# Fitting an antibody Fv to a Pseudomonas conjugal transfer protein

This site on a Pseudomonas conjugal transfer protein posed a mixed chemical problem. Hydrophobic side chains on its helices lay beside acidic residues and loops with exposed backbone, so a binder had to cover the greasy surface without stranding polar groups.

Target sequence: MKKIISASLVAIALATQTTTAFAKDPCETVLCMAGMLQGKGIVSGCSGPVSDFFDIVKKKKGKFKPSATQDARRQFVNQCPTPGGWGDKIADKYGQLRG

Starting Fv: VH: QVQLVQSGAEVKKPGSSVKVSCKASGGTSKYYSVSWVRQAPGQGLEYLGEVIHLIDSVNYNKKFKGRVTITADKSTSTAYMELSSLRSEDTAVYYCARENLSGRGPYKLGYYWGQGTMVTVSS VL: DVVMTQSPLSLPVTLGQPASISCRSSQSLAHSNGNIFLNWFQQRPGQSPRRLIYKVSTRSSGVPDRFSGSGSGTDFTLKISRVEAEDVGVYYCMQLTHDPRTFGQGTKLEIK

The two are predicted to dock like this:
Amino acid sequence: MKKIISASLVAIALATQTTTAFAKDPCETVLCMAGMLQGKGIVSGCSGPVSDFFDIVKKKKGKFKPSATQDARRQFVNQCPTPGGWGDKIADKYGQLRG
Amino acid sequence: QVQLVQSGAEVKKPGSSVKVSCKASGGTSKYYSVSWVRQAPGQGLEYLGEVIHLIDSVNYNKKFKGRVTITADKSTSTAYMELSSLRSEDTAVYYCARENLSGRGPYKLGYYWGQGTMVTVSS
Amino acid sequence: DVVMTQSPLSLPVTLGQPASISCRSSQSLAHSNGNIFLNWFQQRPGQSPRRLIYKVSTRSSGVPDRFSGSGSGTDFTLKISRVEAEDVGVYYCMQLTHDPRTFGQGTKLEIK
């Protein structure tokens, strides 16, 4: 009897449950990072939404991929219909940074 | 529930200005916009502009740039729209609309309209 | 500015029958990630507008499931599966993909 398989399934279920409870919000991130574009820094309460952007990372064979990371970050922020093309401006300026 | 209450009807002379207020009550997120939309008698809806309080950002419809000023007071949860150099064509009901942009909390993705403010411009 | 063209402008409908309202944009409303930012509003006589549908097909909270939205690119449709007396009013599409936000000219739904 193999107990290891059961423990793996429980761990997977717990991980997926916690992920769905704390999903990222693209509009909070865009509004917060638009303030950064305007030179206002990170406005109070924006550290979480800003971290959500930088937590999006793409790697290939363990190497950070700046262009792929920027593309993924652009897709995320452009889910929010904001004025002035802020999603693209945010992705252009910050999208290839390690964090 | 979020409720938007606008200031009362106004009768104005051509060439003057009007300032309409829009006060929000009820629970709110900081991730919202307030837009202004007008409707001339028997006509459709026309967007004037919006303010995003979190970052003090204002976007105007270029058709009204130079005549419209949109501001907000976070301490009173009130947005304002001022239209200057009034003409008879500016006779309309003026609406504020508030969109909660956050997908979180009790008012997530909420979209609310004020009752409208009739502005009549006549000589 | 993006021009939003609605058809028809006047829509008499028999109670219990379906209704369909078309909205066409002068430019594609698709964003780079495939999202399309098109909303539908209802304005009942003497009332403020209310949002029925956002992002083409998502019903706002409290909107009956007889209302549905569809479309892509430049062509969009609002459908009412069975018209009720409370559905009388003017319906507007609005695009949010391009600055400034622009509305269609409205479709007046009447019971006949």

Every structure and every effect on binding described here came from computation, not measurement. Numbering is sequential along each chain. Binder residues carry VH or VL, and all others belong to the target. Each step was made on the working design, the best variant up to that point, and compared with it.

## Step 1: VL N33Q

VL N33, in CDR-L1, lay against target N78 and hydrogen-bonded to its backbone. With glutamine there, computed binding went up, and the substitution entered the working design.

The glutamine gave up that bond but touched R74, Q75 and N78, while VL K55 gained a hydrogen bond to the Q79 backbone. The loop may have settled more comfortably against this helix, though the added reach was not necessarily the cause.

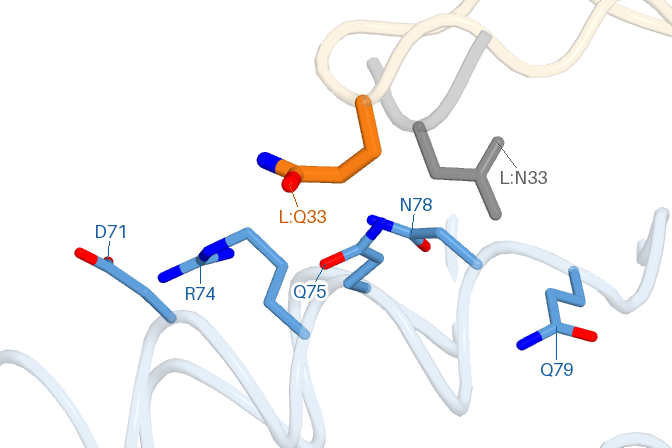
VL N33Q, with the old side chain in gray, the new one in orange and target residues, including R74, Q75 and N78, in blue. The close-ups each come from a single predicted structure, whose polar contacts are dashed; the description keeps to bonds found in a majority of the models.

## Step 2: VH S57D

In CDR-H2, VH S57 only grazed target Q38 and W86. Aspartate made a better predicted binder and was kept.

It rested against W86 and hydrogen-bonded to it, probably because a carboxylate is a good acceptor for the indole NH. Elsewhere, VL R101 gained a bond to the P81 backbone, while VH I55 lost contact with G35 and VL L96 with P81.

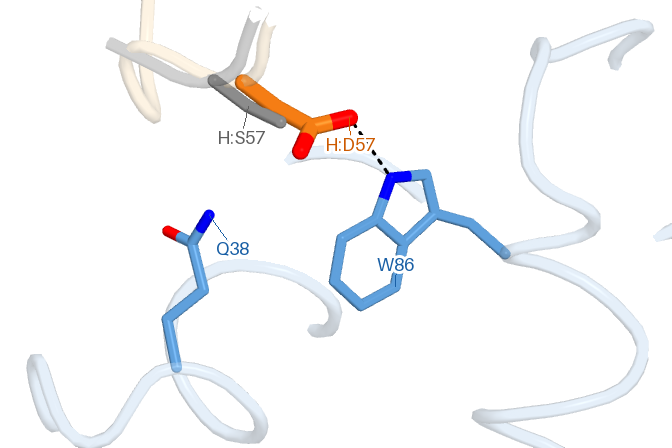
VH S57D beside target Q38 and W86.

## Step 3: VL Q33S

VL Q33 now touched target R74 and Q75 and hydrogen-bonded to N78. Shortening it to serine was predicted to be neutral, so glutamine stayed.

Serine contacted only N78. Reaching R74 and Q75 was therefore apparently dispensable, which left the gain in step 1 only partly explained.

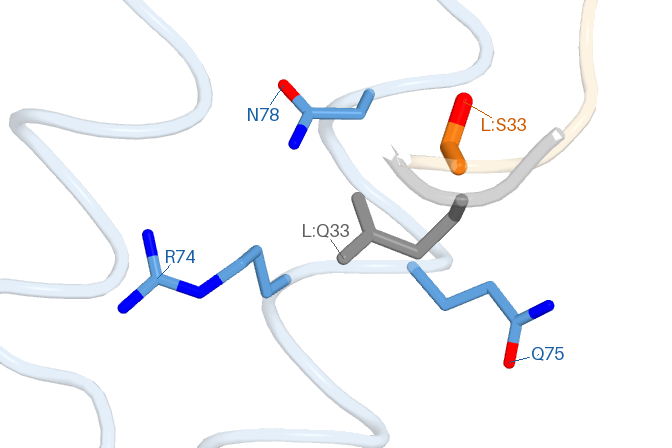
VL Q33S with target R74, Q75 and N78.

## Step 4: VL H31N

VL H31, also in CDR-L1, leaned on target N78. Computed binding held about level with asparagine, and the working design kept histidine.

The new residue bonded to the N78 backbone and VL N35 picked up Q79, but VL Q33 lost its own bond to N78. The exchange seemed to cancel out.

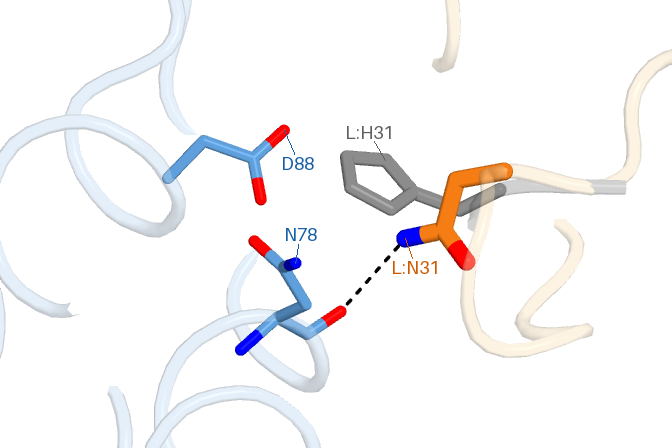
VL H31N near target N78 and D88.

## Step 5: VH K30N and VH S102K

VH K30, in CDR-H1, hydrogen-bonded to the backbone of target S44, while VH S102, in CDR-H3, touched and hydrogen-bonded to E28. The pair was predicted to be strongly deleterious and was dropped.

Asparagine found no lasting partner. The new lysine lay against E28 with neither a hydrogen bond nor a salt bridge, and VH R104 lost its bond to the A23 backbone. Lost polar contacts probably mattered, but the cost could not be divided between the substitutions.

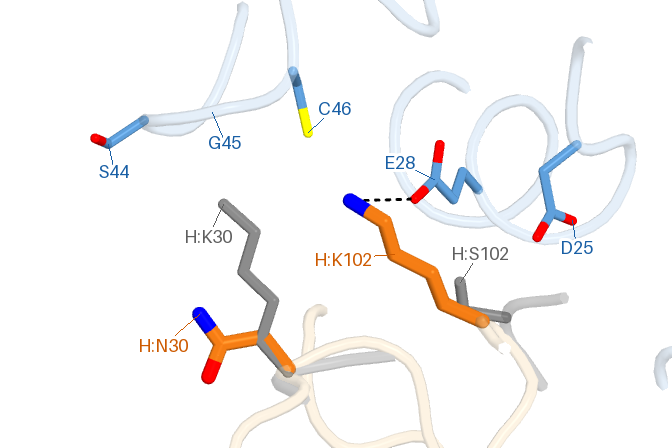
VH S102K and VH K30N with target D25, E28, S44 and G45.

## Step 6: VH L54Y and VH D56Y

Within CDR-H2, VH L54 sat against target L31 and C32, and VH D56 skimmed K40. The double tyrosine variant was less likely to bind, by the model, and was set aside.

VH Y54 kept only L31, and VH Y56 made no stable contact. VH I55 lost its backbone bond to K40, and VH Y31 and VH L101 lost some packing, although new contacts formed with D25 and Q79. The added bulk may have disturbed a close fit.

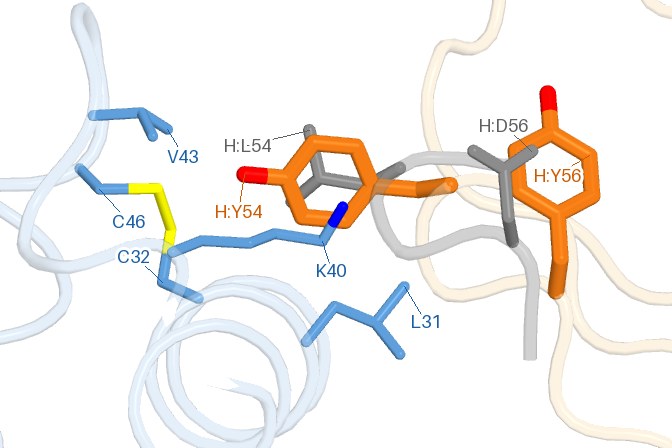
VH L54Y and VH D56Y with target L31, C32 and K40.

## Step 7: VL F37Y

The ring of VL F37, in CDR-L1, rested on target Q79 and P81. Adding a hydroxyl sent computed binding sharply down, so phenylalanine remained.

Tyrosine kept P81 and bonded to the C80 backbone, and contacts appeared elsewhere with D25, T82 and D88. However, the ring left Q79, and VH lost packing against C32, Q38 and P83. Accommodating the hydroxyl may have strained the wider interface more than the new hydrogen bonds could repay.

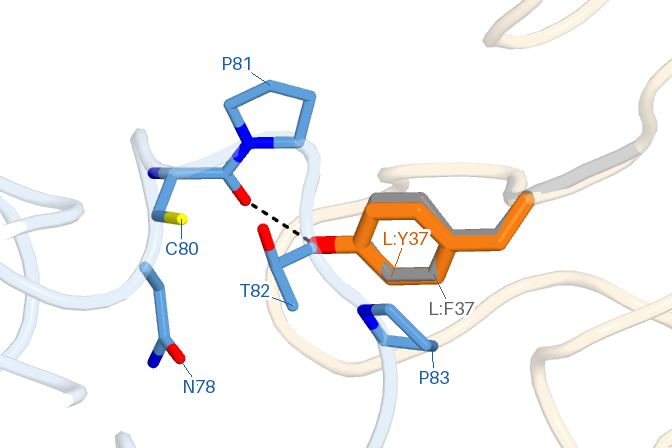
VL F37Y near target C80, P81 and T82, with the old binder laid onto the new pose.

## Step 8: VH N59R and VH R104S

VH N59, in CDR-H2, touched target P83. VH R104, in CDR-H3, formed a salt bridge with E28 and a hydrogen bond to the A23 backbone. Replacing both gave a poorer predicted binder, which was not carried forward.

Serine held none of the arginine's contacts. VH R59 touched P83 and G84 but came close to the positive charge of K89. The lost bridge, the repulsion or both could have been responsible.

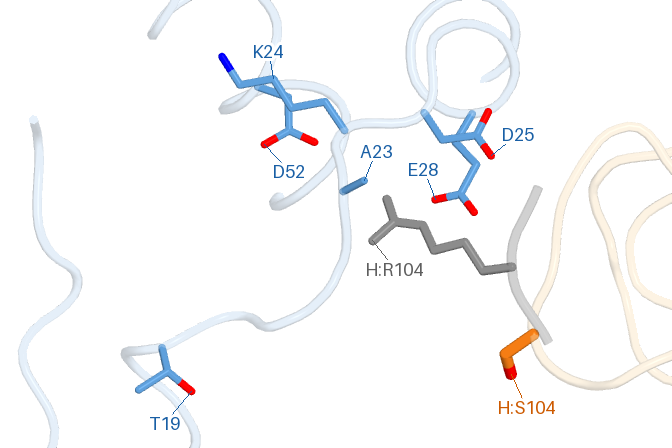
VH R104S with target A23, D25 and E28.

## Step 9: VH N59P

This time VH N59, the neighbour of target P83, changed alone. By the model, the proline variant was far less likely to bind, and it was discarded.

Proline touched P83 and G84, but the pose shifted. VH L54 left C32 and VH I55 lost Q38 and K40, as the loop formed other contacts with Q38 and V43. Proline's constrained backbone and missing NH plausibly distorted CDR-H2.

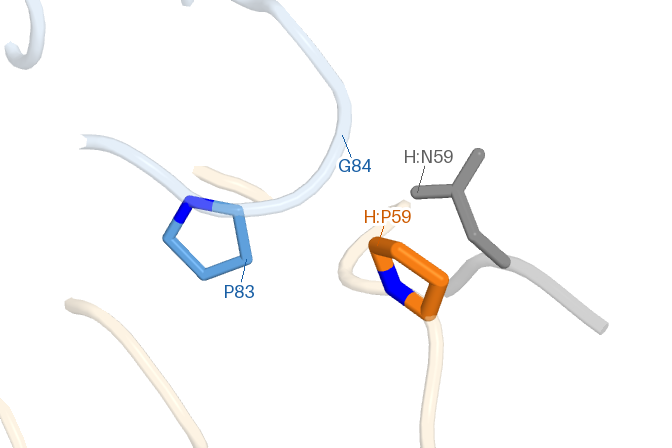
VH N59P beside target P83 and G84.

## Step 10: VH D56Q

VH D56 had only a glancing contact with target K40. Glutamine left computed binding essentially unchanged, and aspartate was retained.

The new side chain had no consistent partner, suggesting that the negative charge here contributed little.

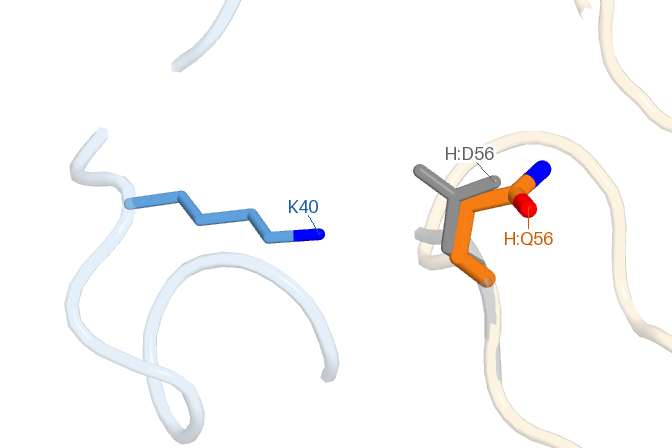
VH D56Q near target K40.

## Step 11: VH Y31F and VH R104G

VH Y31, in CDR-H1, covered target E28, L31 and C32, while VH R104 held E28 and the A23 backbone. Computed binding fell steeply, and neither substitution was kept.

Phenylalanine preserved the ring's contacts, whereas glycine made none that lasted. VH L54 also lost C32, VH I55 lost W86 and VL Q33 lost its bond to N78. Removing the arginine, perhaps loosening the loop too, looked the likelier cause, but it was not tested alone.

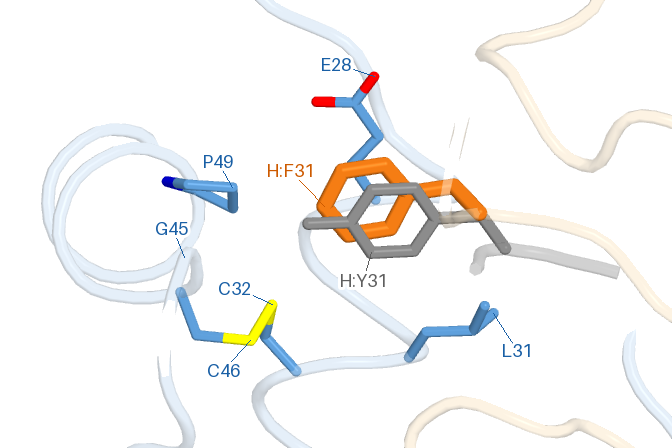
VH Y31F against target E28, L31 and C32.

## Step 12: VH K30E

VH K30 donated a hydrogen bond to the backbone of target S44. Reversing its charge made a much poorer predicted binder, so lysine stayed.

Glutamate did not engage the target. A carboxylate cannot donate to a backbone carbonyl, and extra negative charge may also have suited this partly acidic site badly.

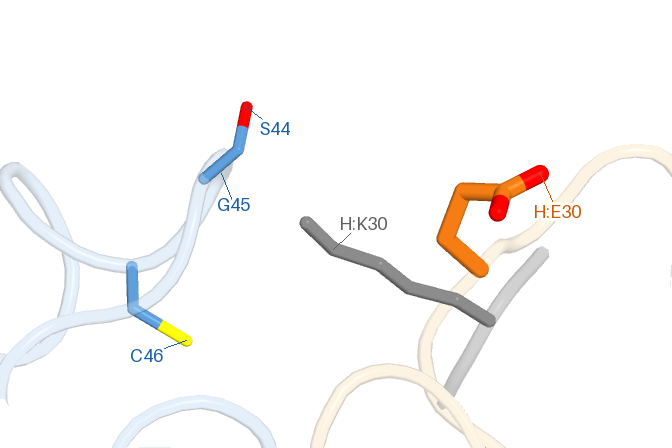
VH K30E with target S44, G45 and C46.

## Step 13: VH R104H and VL Q33H

VH R104 engaged target A23 and E28, and VL Q33 met R74, Q75 and N78. Together, the histidines were predicted to be neutral, and the working design stood.

VH H104 hydrogen-bonded to E28 and lay against F22. VL H33 bonded to D71 and touched R74 and Q75. Unlike serine or glycine, histidine preserved a polar link to E28, which may have sufficed, although opposing effects of the two substitutions remained possible.

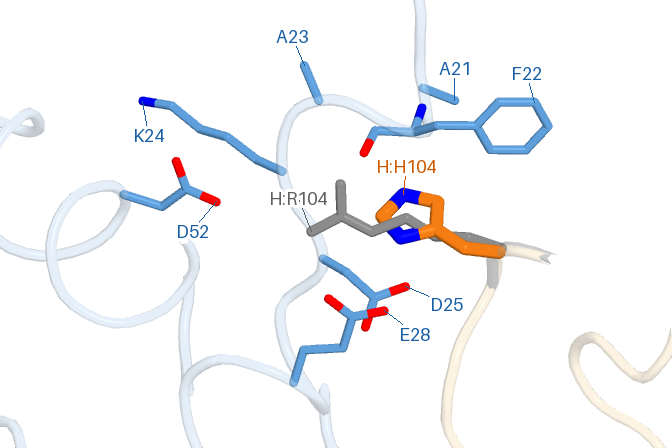
VH R104H with target F22, A23 and E28.

## Step 14: VH Y31R

The ring of VH Y31 spanned target E28, L31 and C32. Arginine was predicted to be highly deleterious and was not adopted.

It still touched E28 and L31, adding a salt bridge to E28 and a bond to the G45 backbone. But both it and VH L54 lost C32, VH K30 lost S44, and VH I55 lost Q38. The new charge pair apparently could not replace aromatic packing and the neighbouring contacts.

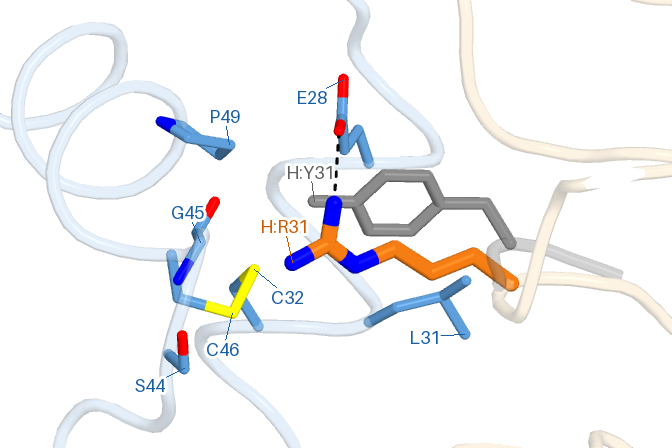
VH Y31R among target E28, L31, C32, S44 and G45.

## Step 15: VH N59I

VH N59, still resting on target P83, became isoleucine. Computed binding went down, so asparagine remained.

Isoleucine touched P83 as well, and the contacts did not explain the decline.

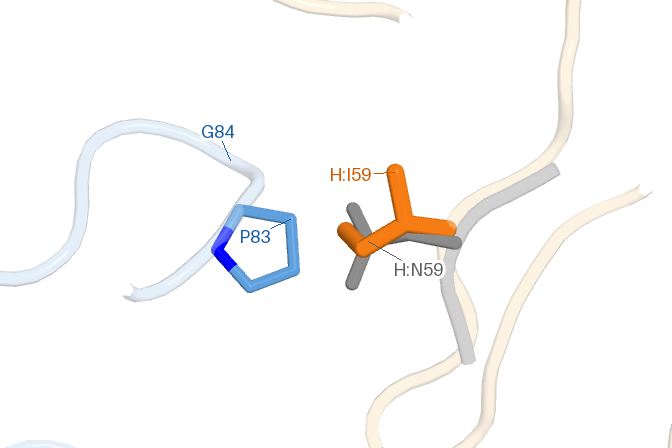
VH N59I beside target P83 and G84.

## Step 16: VH I52L and VL H31N

VH I52, in CDR-H2, contacted target L31, and VL H31 lay against N78. The combination was predicted to be beneficial, and both substitutions joined the working design.

Leucine reached T82 as well as L31, and VH I55 regained G35. VL N31 repeated the hydrogen bond trade of step 4. Since that substitution had been neutral alone on the same background, the gain probably came from leucine's different branching, by itself or together with the VL change.

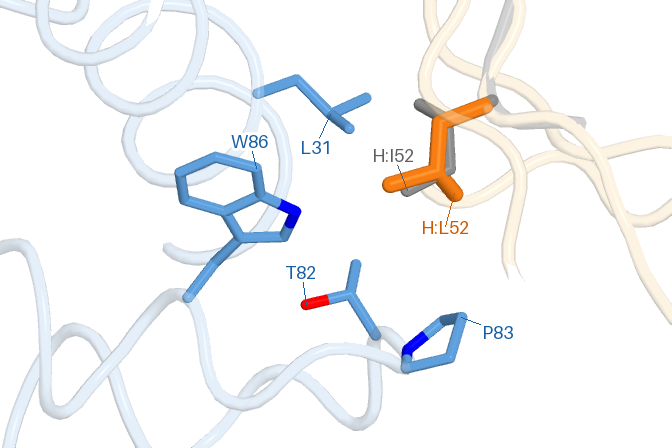
VH I52L with target L31, T82, P83 and W86.

## The best design and what the predictions favored

The overall best carried VH I52L, VH S57D, VL H31N and VL N33Q. It was a far better predicted binder than the start, with a confidently modelled interface.

Final Fv: VH: QVQLVQSGAEVKKPGSSVKVSCKASGGTSKYYSVSWVRQAPGQGLEYLGEVLHLIDDVNYNKKFKGRVTITADKSTSTAYMELSSLRSEDTAVYYCARENLSGRGPYKLGYYWGQGTMVTVSS VL: DVVMTQSPLSLPVTLGQPASISCRSSQSLANSQGNIFLNWFQQRPGQSPRRLIYKVSTRSSGVPDRFSGSGSGTDFTLKISRVEAEDVGVYYCMQLTHDPRTFGQGTKLEIK

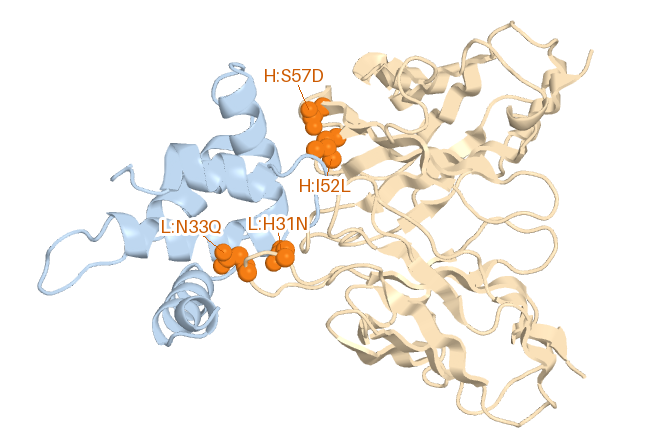
The final complex, with the target pale blue, the binder pale orange and side chains that differ from the start as orange spheres.

The predictions favored close hydrophobic packing around target L31, supplied by an aromatic ring at VH 31 and leucines at VH 52 and VH 54, with VH I55 farther along the helix. Target P81 was better served by phenylalanine than tyrosine at VL 37.

Around that packing, they favored well-placed polar groups: lysine at VH 30 for the S44 backbone, aspartate at VH 57 for W86, and asparagine at VH 59 beside P83. Hydrogen bond donors for E28 at VH 102 and VH 104 also appeared useful, though that evidence came from paired substitutions. VL 31, VL 33 and VH 56 tolerated some polar alternatives.

The predictions argued against negative charge at VH 30, arginine at VH 31, proline or isoleucine at VH 59, paired tyrosines at VH 54 and VH 56, and probably very small residues at VH 104. An added hydrogen bond or salt bridge often failed to raise computed binding when it displaced contacts already in place.